Mutations in a minibinder against NAD(P)H-dependent oxidoreductase subunit E

Target, NAD(P)H-dependent oxidoreductase subunit E from Candidatus Moranbacteria: MVMKTTEKILLNYDPEKENLLPVLKEISSFFGFISEKNAQKIADYFSLSLSQIFETASFYDFLKVKNSPQIFIKICSGTVCATIGTRKIIKEIENKLKIKIGDDFNPRIKLETASCLGHCGEGPIVIVNGQVYKKVTVSSIHEILEKYV

Starting minibinder: SEDEEEFARLLLRLLRLIHIAAKRTKDPKRKRLLRRTARRLRREFRKLDKGVDYEKSRRRMYRELRRAYRRLGKDYPEIKRILRRLIRIIARQ

The two are predicted to dock like this:
């Protein structure tokens, strides 16, 4: 068995209520968020409703639920970053992921700008799911995004 | 593979049903049997999932599934049906 799946994660736990939070943590950590599909699998295993799963998950800020993007991308839009090619990086992300900055049509991917991220001398700066990437190029952004898509 | 995904899904369904049966039964010996069976199946799955010696782990899982079938199949028809499917999948590999 080669790939970790929701079922393999669940198979390590008895469906006792004490194990619900550990499961939600592991699912959120591995997939980046708790999708409706995975929440339903968890609900079925623990004999809970989908509403109960989301109620529990929403209580904890570190657990991202179905309306949160699986991929959360922030890119620096400060004046220094704009002059060193951040706009080209934004375009490349938009083209590869078929999204527009500021639009929320894709429920799994969020692309936002941020003003100064504190790393202006090492721009372009892109943050994906909390991981900071410095000196990002057109080619390196493709490699970075492949890790998450 | 599709067989591995199907096996995991059915095993998860099986363990859930065993858990429910263990909570519902009033007989302490049957409750203990059900809980023990779940623990053994989960343990053998972890060995199979590690993949260090797949054929050995596959044979152990097969034996545990057949043991569960003998001990639980008479009294738990849905568990019996799922066990039969799991045995077929693991025997196929």
């Amino acid at each position: 068995m080669v790939m970790k799946t929701t079922e393999k994660i669940l198979l390590n736990y008895d469906p006792e209520k004490e194990n619900l939070l550990p499961v939600l943590k592991e699912i959120s950590s591995f997939f980046g968020f708790i999708s409706e599909k995975n929440a339903q699998k968890i609900a079925d295993y623990f004999s809970l409703s989908l509403s109960q799963i989301f109620e529990t998950a929403s209580f904890y800020d570190f657990l991202k639920v179905k309306n949160s993007p699986q991929i959360f991308i922030k890119i620096c839009s400060g004046t220094v970053c704009a002059t060193i090619g951040t706009r080209k990086i934004i375009k490349e992300i938009e083209n590869k992921l078929k999204i527009k900055i500021g639009d929320d049509f894709n429920p799994r991917i969020k692309l936002e700008t941020a003003s100064c991220l504190g790393h202006c001398g090492e721009g372009p700066i892109v943050i994906v799911n909390g991981q900071v990437y410095k000196k990002v190029t057109v080619s390196s952004i493709h490699e970075i995004l492949e890790k998450y898509v | 593979s599709e067989d591995e995904e199907e096996f995991a899904r059915l095993l998860l369904r099986l363990l859930r049903l065993i858990h429910i049966a263990a909570k519902r039964t009033k007989d302490p010996k049957r409750k203990r049997l059900l809980r023990r069976t779940a623990r053994r199946l989960r343990r053998e799955f972890r060995k199979l999932d590690k993949g260090v010696d797949y054929e050995k782990s596959r044979r152990r899982m097969y034996r545990e599934l057949r043991r569960a079938y003998r001990r639980l199949g008479k009294d738990y028809p849905e568990i019996k049906r799922i066990l039969r499917r799991l045995i077929r999948i693991i025997a196929r590999q």

All structures were modeled rather than measured, and every effect on binding should be read as a prediction drawn from them.

(1) The binder mutations R16Q, in helix 1, and F45H, in helix 2, were predicted to be tolerated, ranking about level with the parent (the best design so far, here the starting one). R16 had lain against target Y45 and formed hydrogen bonds with target S47 and the backbone of target D44. Glutamine kept all of these and added a hydrogen bond to the Y45 backbone, which suggested that hydrogen bonding mattered more here than a positive charge. F45 had rested on target K8 and L11, whereas the smaller, more polar histidine touched only L11. A small gain and a small loss may have canceled. The parent was retained.

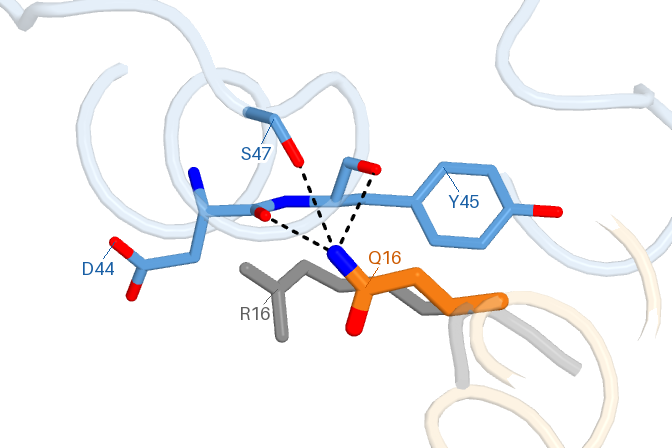
R16Q beside target D44, Y45 and S47, with the old side chain in gray, the new one in orange and target residues in blue. Here and below, any dashes link polar atoms that lie close in one sampled model; the discussion ignores those that don't recur across predictions.

(2) A8G, in helix 1, and R42T, in helix 2, together came out far behind the parent in the prediction. The mutant could not be placed reliably on the target, so only the old contacts offered clues. A8 had merely grazed target E7 and L11. R42 had done much more, lying along target L11 and N12, donating a hydrogen bond to the L11 backbone and forming a salt bridge with target D14. Threonine lacks both the reach and the charge for that role, although glycine may also have contributed by loosening helix 1. Neither mutation was kept.

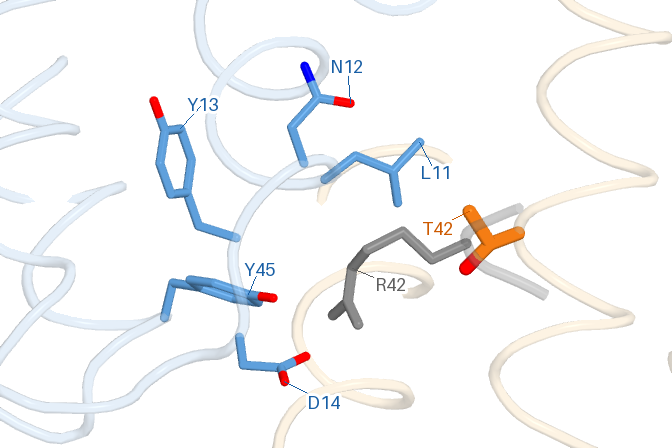
R42T with target L11, N12, Y13, D14 and Y45.

(3) The mutant carrying F7R and L12K, both in helix 1, was far inferior by the score and had no well-defined binding mode. Binder F7 had made no stable contact with the target, but binder L12 had sat against target E7, L10, L11 and Y45, a largely nonpolar patch. Burying a lysine charge there would probably be costly, even with E7 nearby. Replacing F7 could also have disturbed the binder's own fold, and the two effects were not separated. The parent was unchanged.

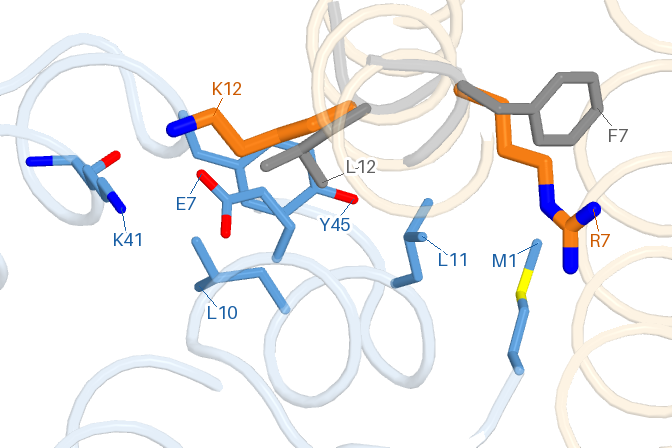
L12K and F7R, with the mutant laid onto the parent's pose, near target M1, E7, L10, L11, K41 and Y45.

(4) E4A and L12W, both in helix 1, were predicted to be severely damaging as a pair, and the modeling did not settle on a trustworthy complex. Binder E4 had only brushed target V2. Tryptophan preserved the nonpolar character of position 12 but is much bulkier than leucine, and it may not have fitted between target L10, L11 and Y45. Crowding was a plausible explanation, though the loss of the glutamate could not be excluded. The mutant was discarded.

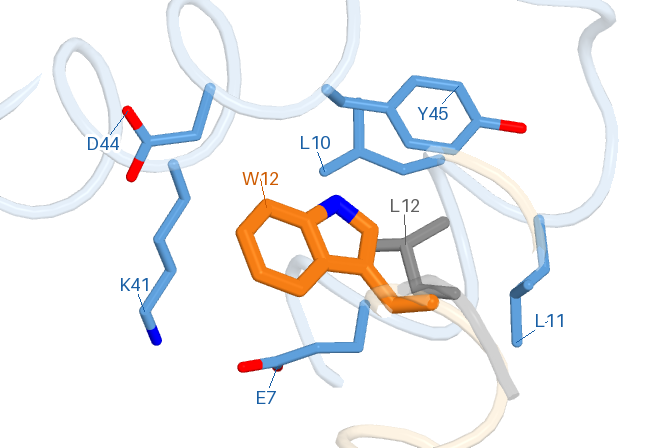
L12W among target E7, L10, L11, K41, D44 and Y45.

(5) With A8L and L12V in helix 1, the mutant outperformed the parent in silico. Where alanine had scarcely reached target E7 and L11, leucine lay against target E7 and K8, whose side chains offer nonpolar carbon beneath their charged tips. Valine, although smaller than the leucine it replaced, maintained contact with target E7, L10, L11 and Y45. Elsewhere, binder L15 now met target L11, and binder R46 gained a hydrogen bond to the backbone of target N12. More bulk at position 8 and less at position 12, one helical turn away, may have let the binder seat more closely, but neither mutation could be credited alone. Both were carried forward in the new parent.

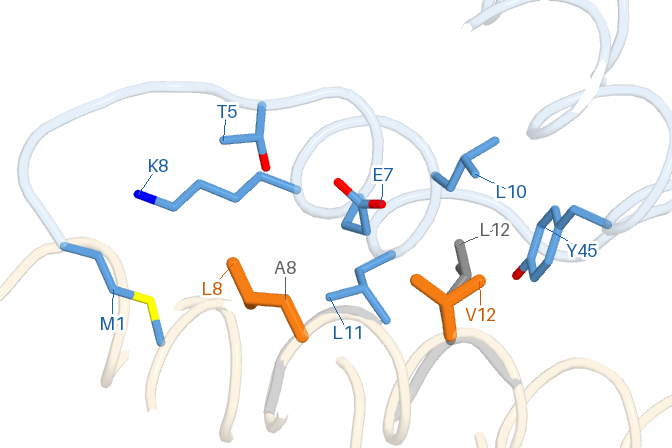
L12V and A8L with target M1, T5, E7, K8, L10, L11 and Y45.

(6) R16E, in helix 1, combined with D49R, in helix 2, underperformed the parent by a wide margin in silico. No dependable bound structure emerged from these charge reversals. Unlike arginine or the glutamine of mutant 1, glutamate cannot donate a hydrogen bond to the backbone carbonyl of target D44, and it would bring negative charge toward that acidic residue. Binder D49 had lain against target K8 and formed a salt bridge with it, so arginine would have exchanged attraction for repulsion. Either change could have accounted for the result, and both were dropped.

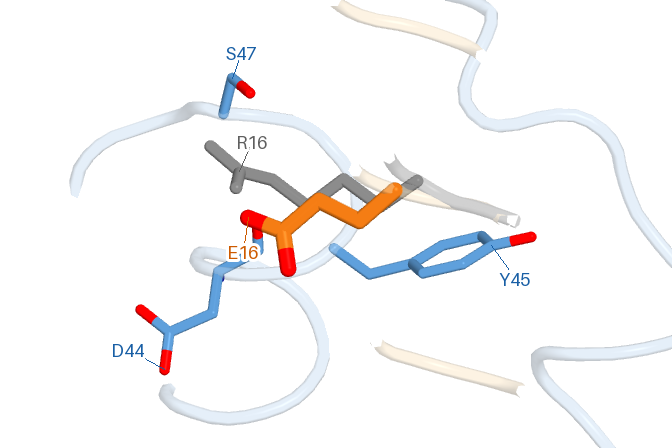
R16E near target D44, Y45 and S47.

(7) The pair L8K, in helix 1, and R46K, in helix 2, was markedly inferior to the parent by the score. The lysine at binder position 8 still touched target E7 but lost the leucine's contact with target K8, perhaps because the like charges repelled each other. R46 had formed hydrogen bonds with both the side chain and the backbone of target N12, whereas lysine hardly reached that residue. Conserving the charge therefore did not reproduce the bonding of the guanidinium group. In addition, binder F45 lost contact with target K8, and binder E5 came unfavorably close to target E7. The parent was retained.

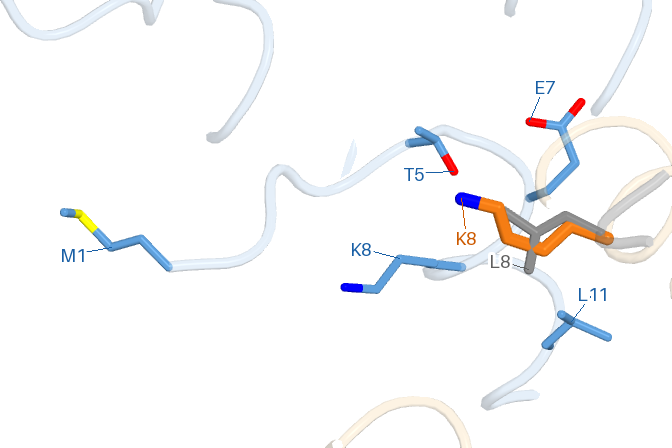
L8K with target M1, T5, E7, K8 and L11.

(8) R42S and R46T, a turn apart in helix 2, were predicted to be highly damaging together, and the mutant's position on the target was left uncertain. In the parent, R42 had lain along target L11, N12 and D14, with hydrogen bonds to the L11 and Y13 backbones and to target Y45, as well as the salt bridge to D14. R46 had held target N12. Serine and threonine can form hydrogen bonds, but they were probably too short to reach this helix end and the loop after it, and neither could offset the charge of D14. Both arginines stayed.

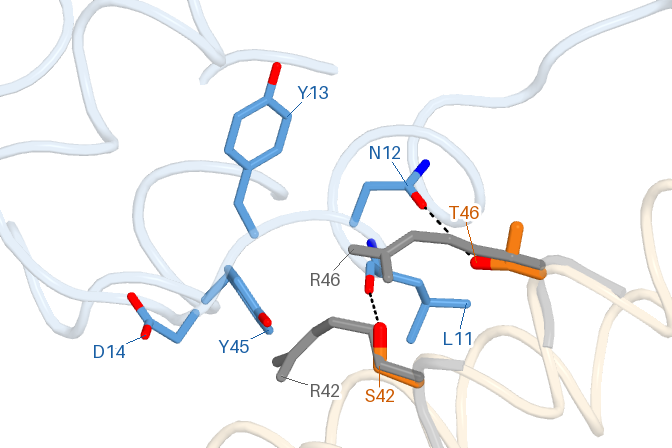
R42S and R46T facing target L11, N12, Y13, D14 and Y45.

(9) The helix 1 mutations V12K and I20H left the mutant far behind in the prediction, without a credible docked arrangement. Binder I20 had been only in glancing contact with target S47, while V12 had occupied the patch formed by target E7, L10, L11 and Y45. Lysine at position 12 had now fared badly with different companion mutations, here and in mutant 3. This supported the inference that the patch disfavored a charged side chain, without clearing I20H. The parent stood.

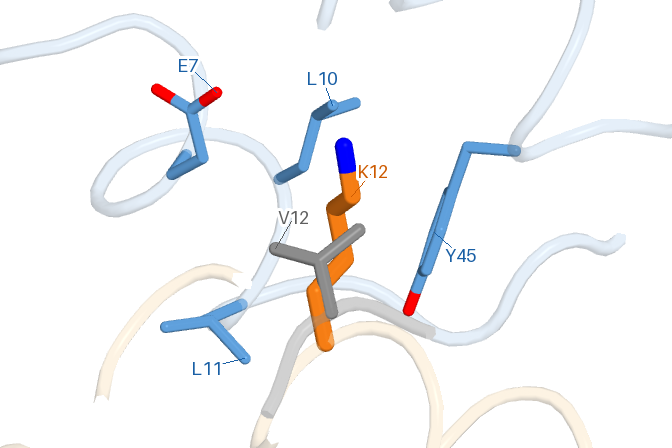
V12K with target E7, L10, L11 and Y45.

(10) V12I, in helix 1, together with R42Y, in helix 2, underperformed badly in silico and yielded no reliable model of the complex. Isoleucine was a modest change at a site that had accommodated both leucine and valine, although a poor fit remained possible. Tyrosine seemed the likelier cause, since its rigid, neutral ring could neither form a salt bridge with target D14 nor easily copy the arginine's hydrogen bonds to the target L11 and Y13 backbones. Neither mutation was adopted.

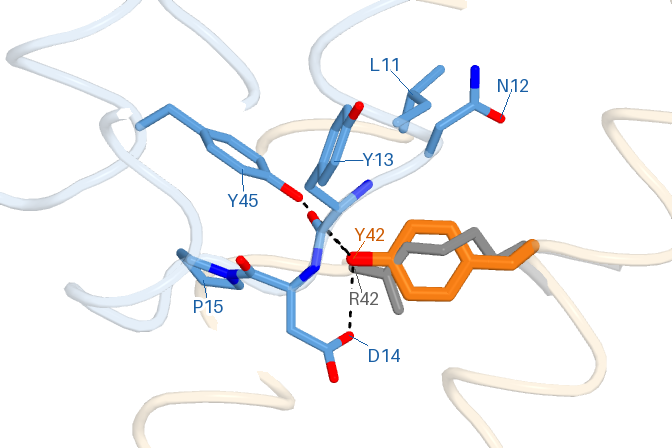
R42Y beside target L11, N12, Y13, D14, P15 and Y45.

(11) V12R, in helix 1, paired with the same R42Y in helix 2, was far inferior to the parent by the score. Again the binder had no clear placement. Arginine put a long, charged side chain where valine had met target L10, L11 and Y45, while tyrosine removed the charge that had paired with target D14. Because mutant 10 had already fared very poorly with R42Y, this result said little about V12R itself. The parent was kept.

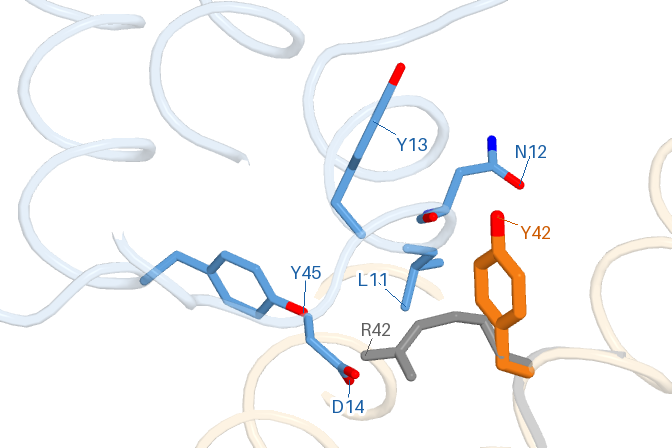
R42Y, with the mutant laid onto the parent's pose, near target L11, N12, Y13, D14 and Y45.

(12) L8F and L15M, both in helix 1, were jointly predicted to be advantageous. Phenylalanine kept the leucine's contact with target K8 but not that with target E7, and methionine lay against target L11 as its predecessor had. Binder R42 lost its side-chain contact with target L11 and its hydrogen bond to target Y45. These changes did not explain the improvement. A flat ring may have suited the carbon chain of K8, or flexible methionine may have fitted L11 more closely, but the mutations were not tested separately. This mutant became the parent.

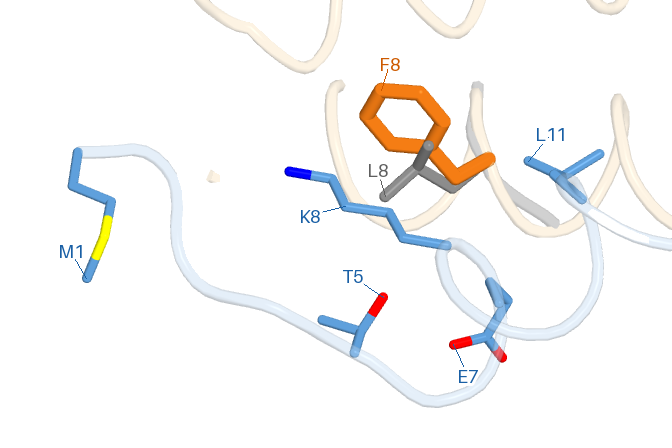
L8F with target M1, T5, E7, K8 and L11.

(13) The mutant with R46M and D49F, both in helix 2, came out a long way behind the parent in the prediction. Methionine still touched target N12 but gave up the arginine's hydrogen bonds to its side chain and backbone. Phenylalanine likewise stayed against target K8 but could not replace the aspartate's salt bridge. Nonpolar contact was apparently a poor substitute for polar bonding along this part of the interface, although the share due to each mutation was unknown. Both were rejected.

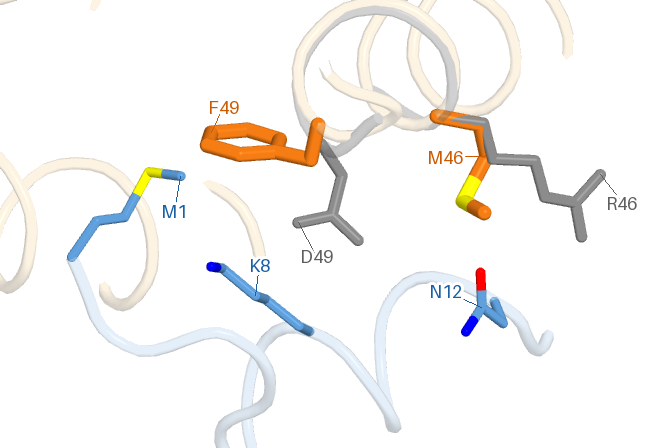
D49F and R46M, with the parent laid onto the mutant's pose, near target M1, K8 and N12.

(14) K29R, in helix 2, and V52I, in a binder loop, performed about as well as the parent in silico. Neither position made a lasting contact with the target before or after mutation. Both changes also conserved the side chain's character, one basic and the other branched and nonpolar, so there was probably little for them to disturb. They were not carried forward.

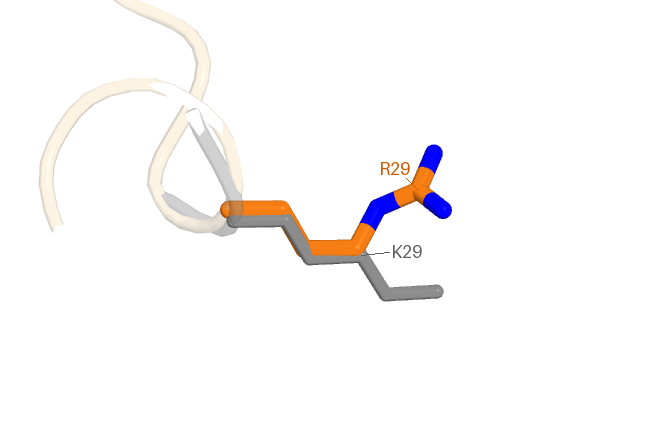
K29R, with no target residue close enough to be drawn.

(15) A38S, in helix 2, and K80R, in helix 4, were predicted to be tolerated, with essentially no change in rank. Alanine had made no consistent target contact, and serine only just reached target D14. Binder H19 also came to rest against D14, while position 80 stayed out of the interface. The added contacts were presumably too marginal to matter, and the parent was retained.

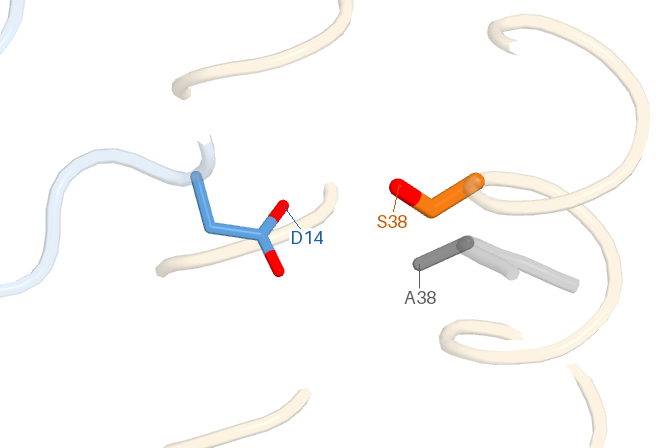
A38S near target D14.

The best design overall was mutant 12, which differed from the start by A8F, L12V and L15M. It far outperformed the starting design in silico, and its interface was modeled with confidence.

Final minibinder: SEDEEEFFRLLVRLMRLIHIAAKRTKDPKRKRLLRRTARRLRREFRKLDKGVDYEKSRRRMYRELRRAYRRLGKDYPEIKRILRRLIRIIARQ

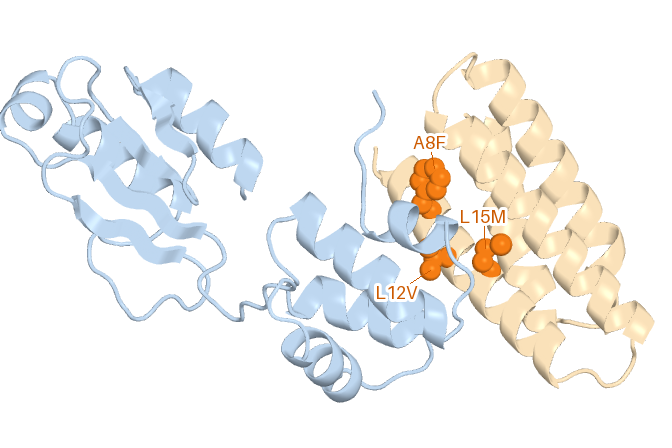
The final complex, with the target in pale blue, the binder in pale orange and the side chains that differ from the start as orange spheres.

Taken together, the predictions favored a nonpolar center bordered by specific polar bonds, though the pairing of mutations left each position's role an inference. At the center, binder position 12 suited a compact aliphatic residue, valine in the best design, against target E7, L10, L11 and Y45. Binder L11, M15 and F45 covered target L11, and histidine was tolerated at 45 alongside R16Q. Position 8 favored a large nonpolar side chain, leucine or phenylalanine, against target K8, which also formed salt bridges with binder D49 and E4 in the final model. Binder R9 lay against target E7, and H19 against target P15 and E16.

Around this center, the predictions favored arginine at 42 for target D14 and the L11 and Y13 backbones, arginine at 46 for target N12, and a hydrogen-bond donor at 16, arginine or glutamine, for the region of target D44, Y45 and S47. They argued against lysine, arginine or tryptophan at 12, glycine or lysine at 8, an acidic residue at 16, and loss of the negative charge at 49. Every mutant that replaced R42 or R46 ranked far lower, while conservative changes away from the interface brought no predicted benefit.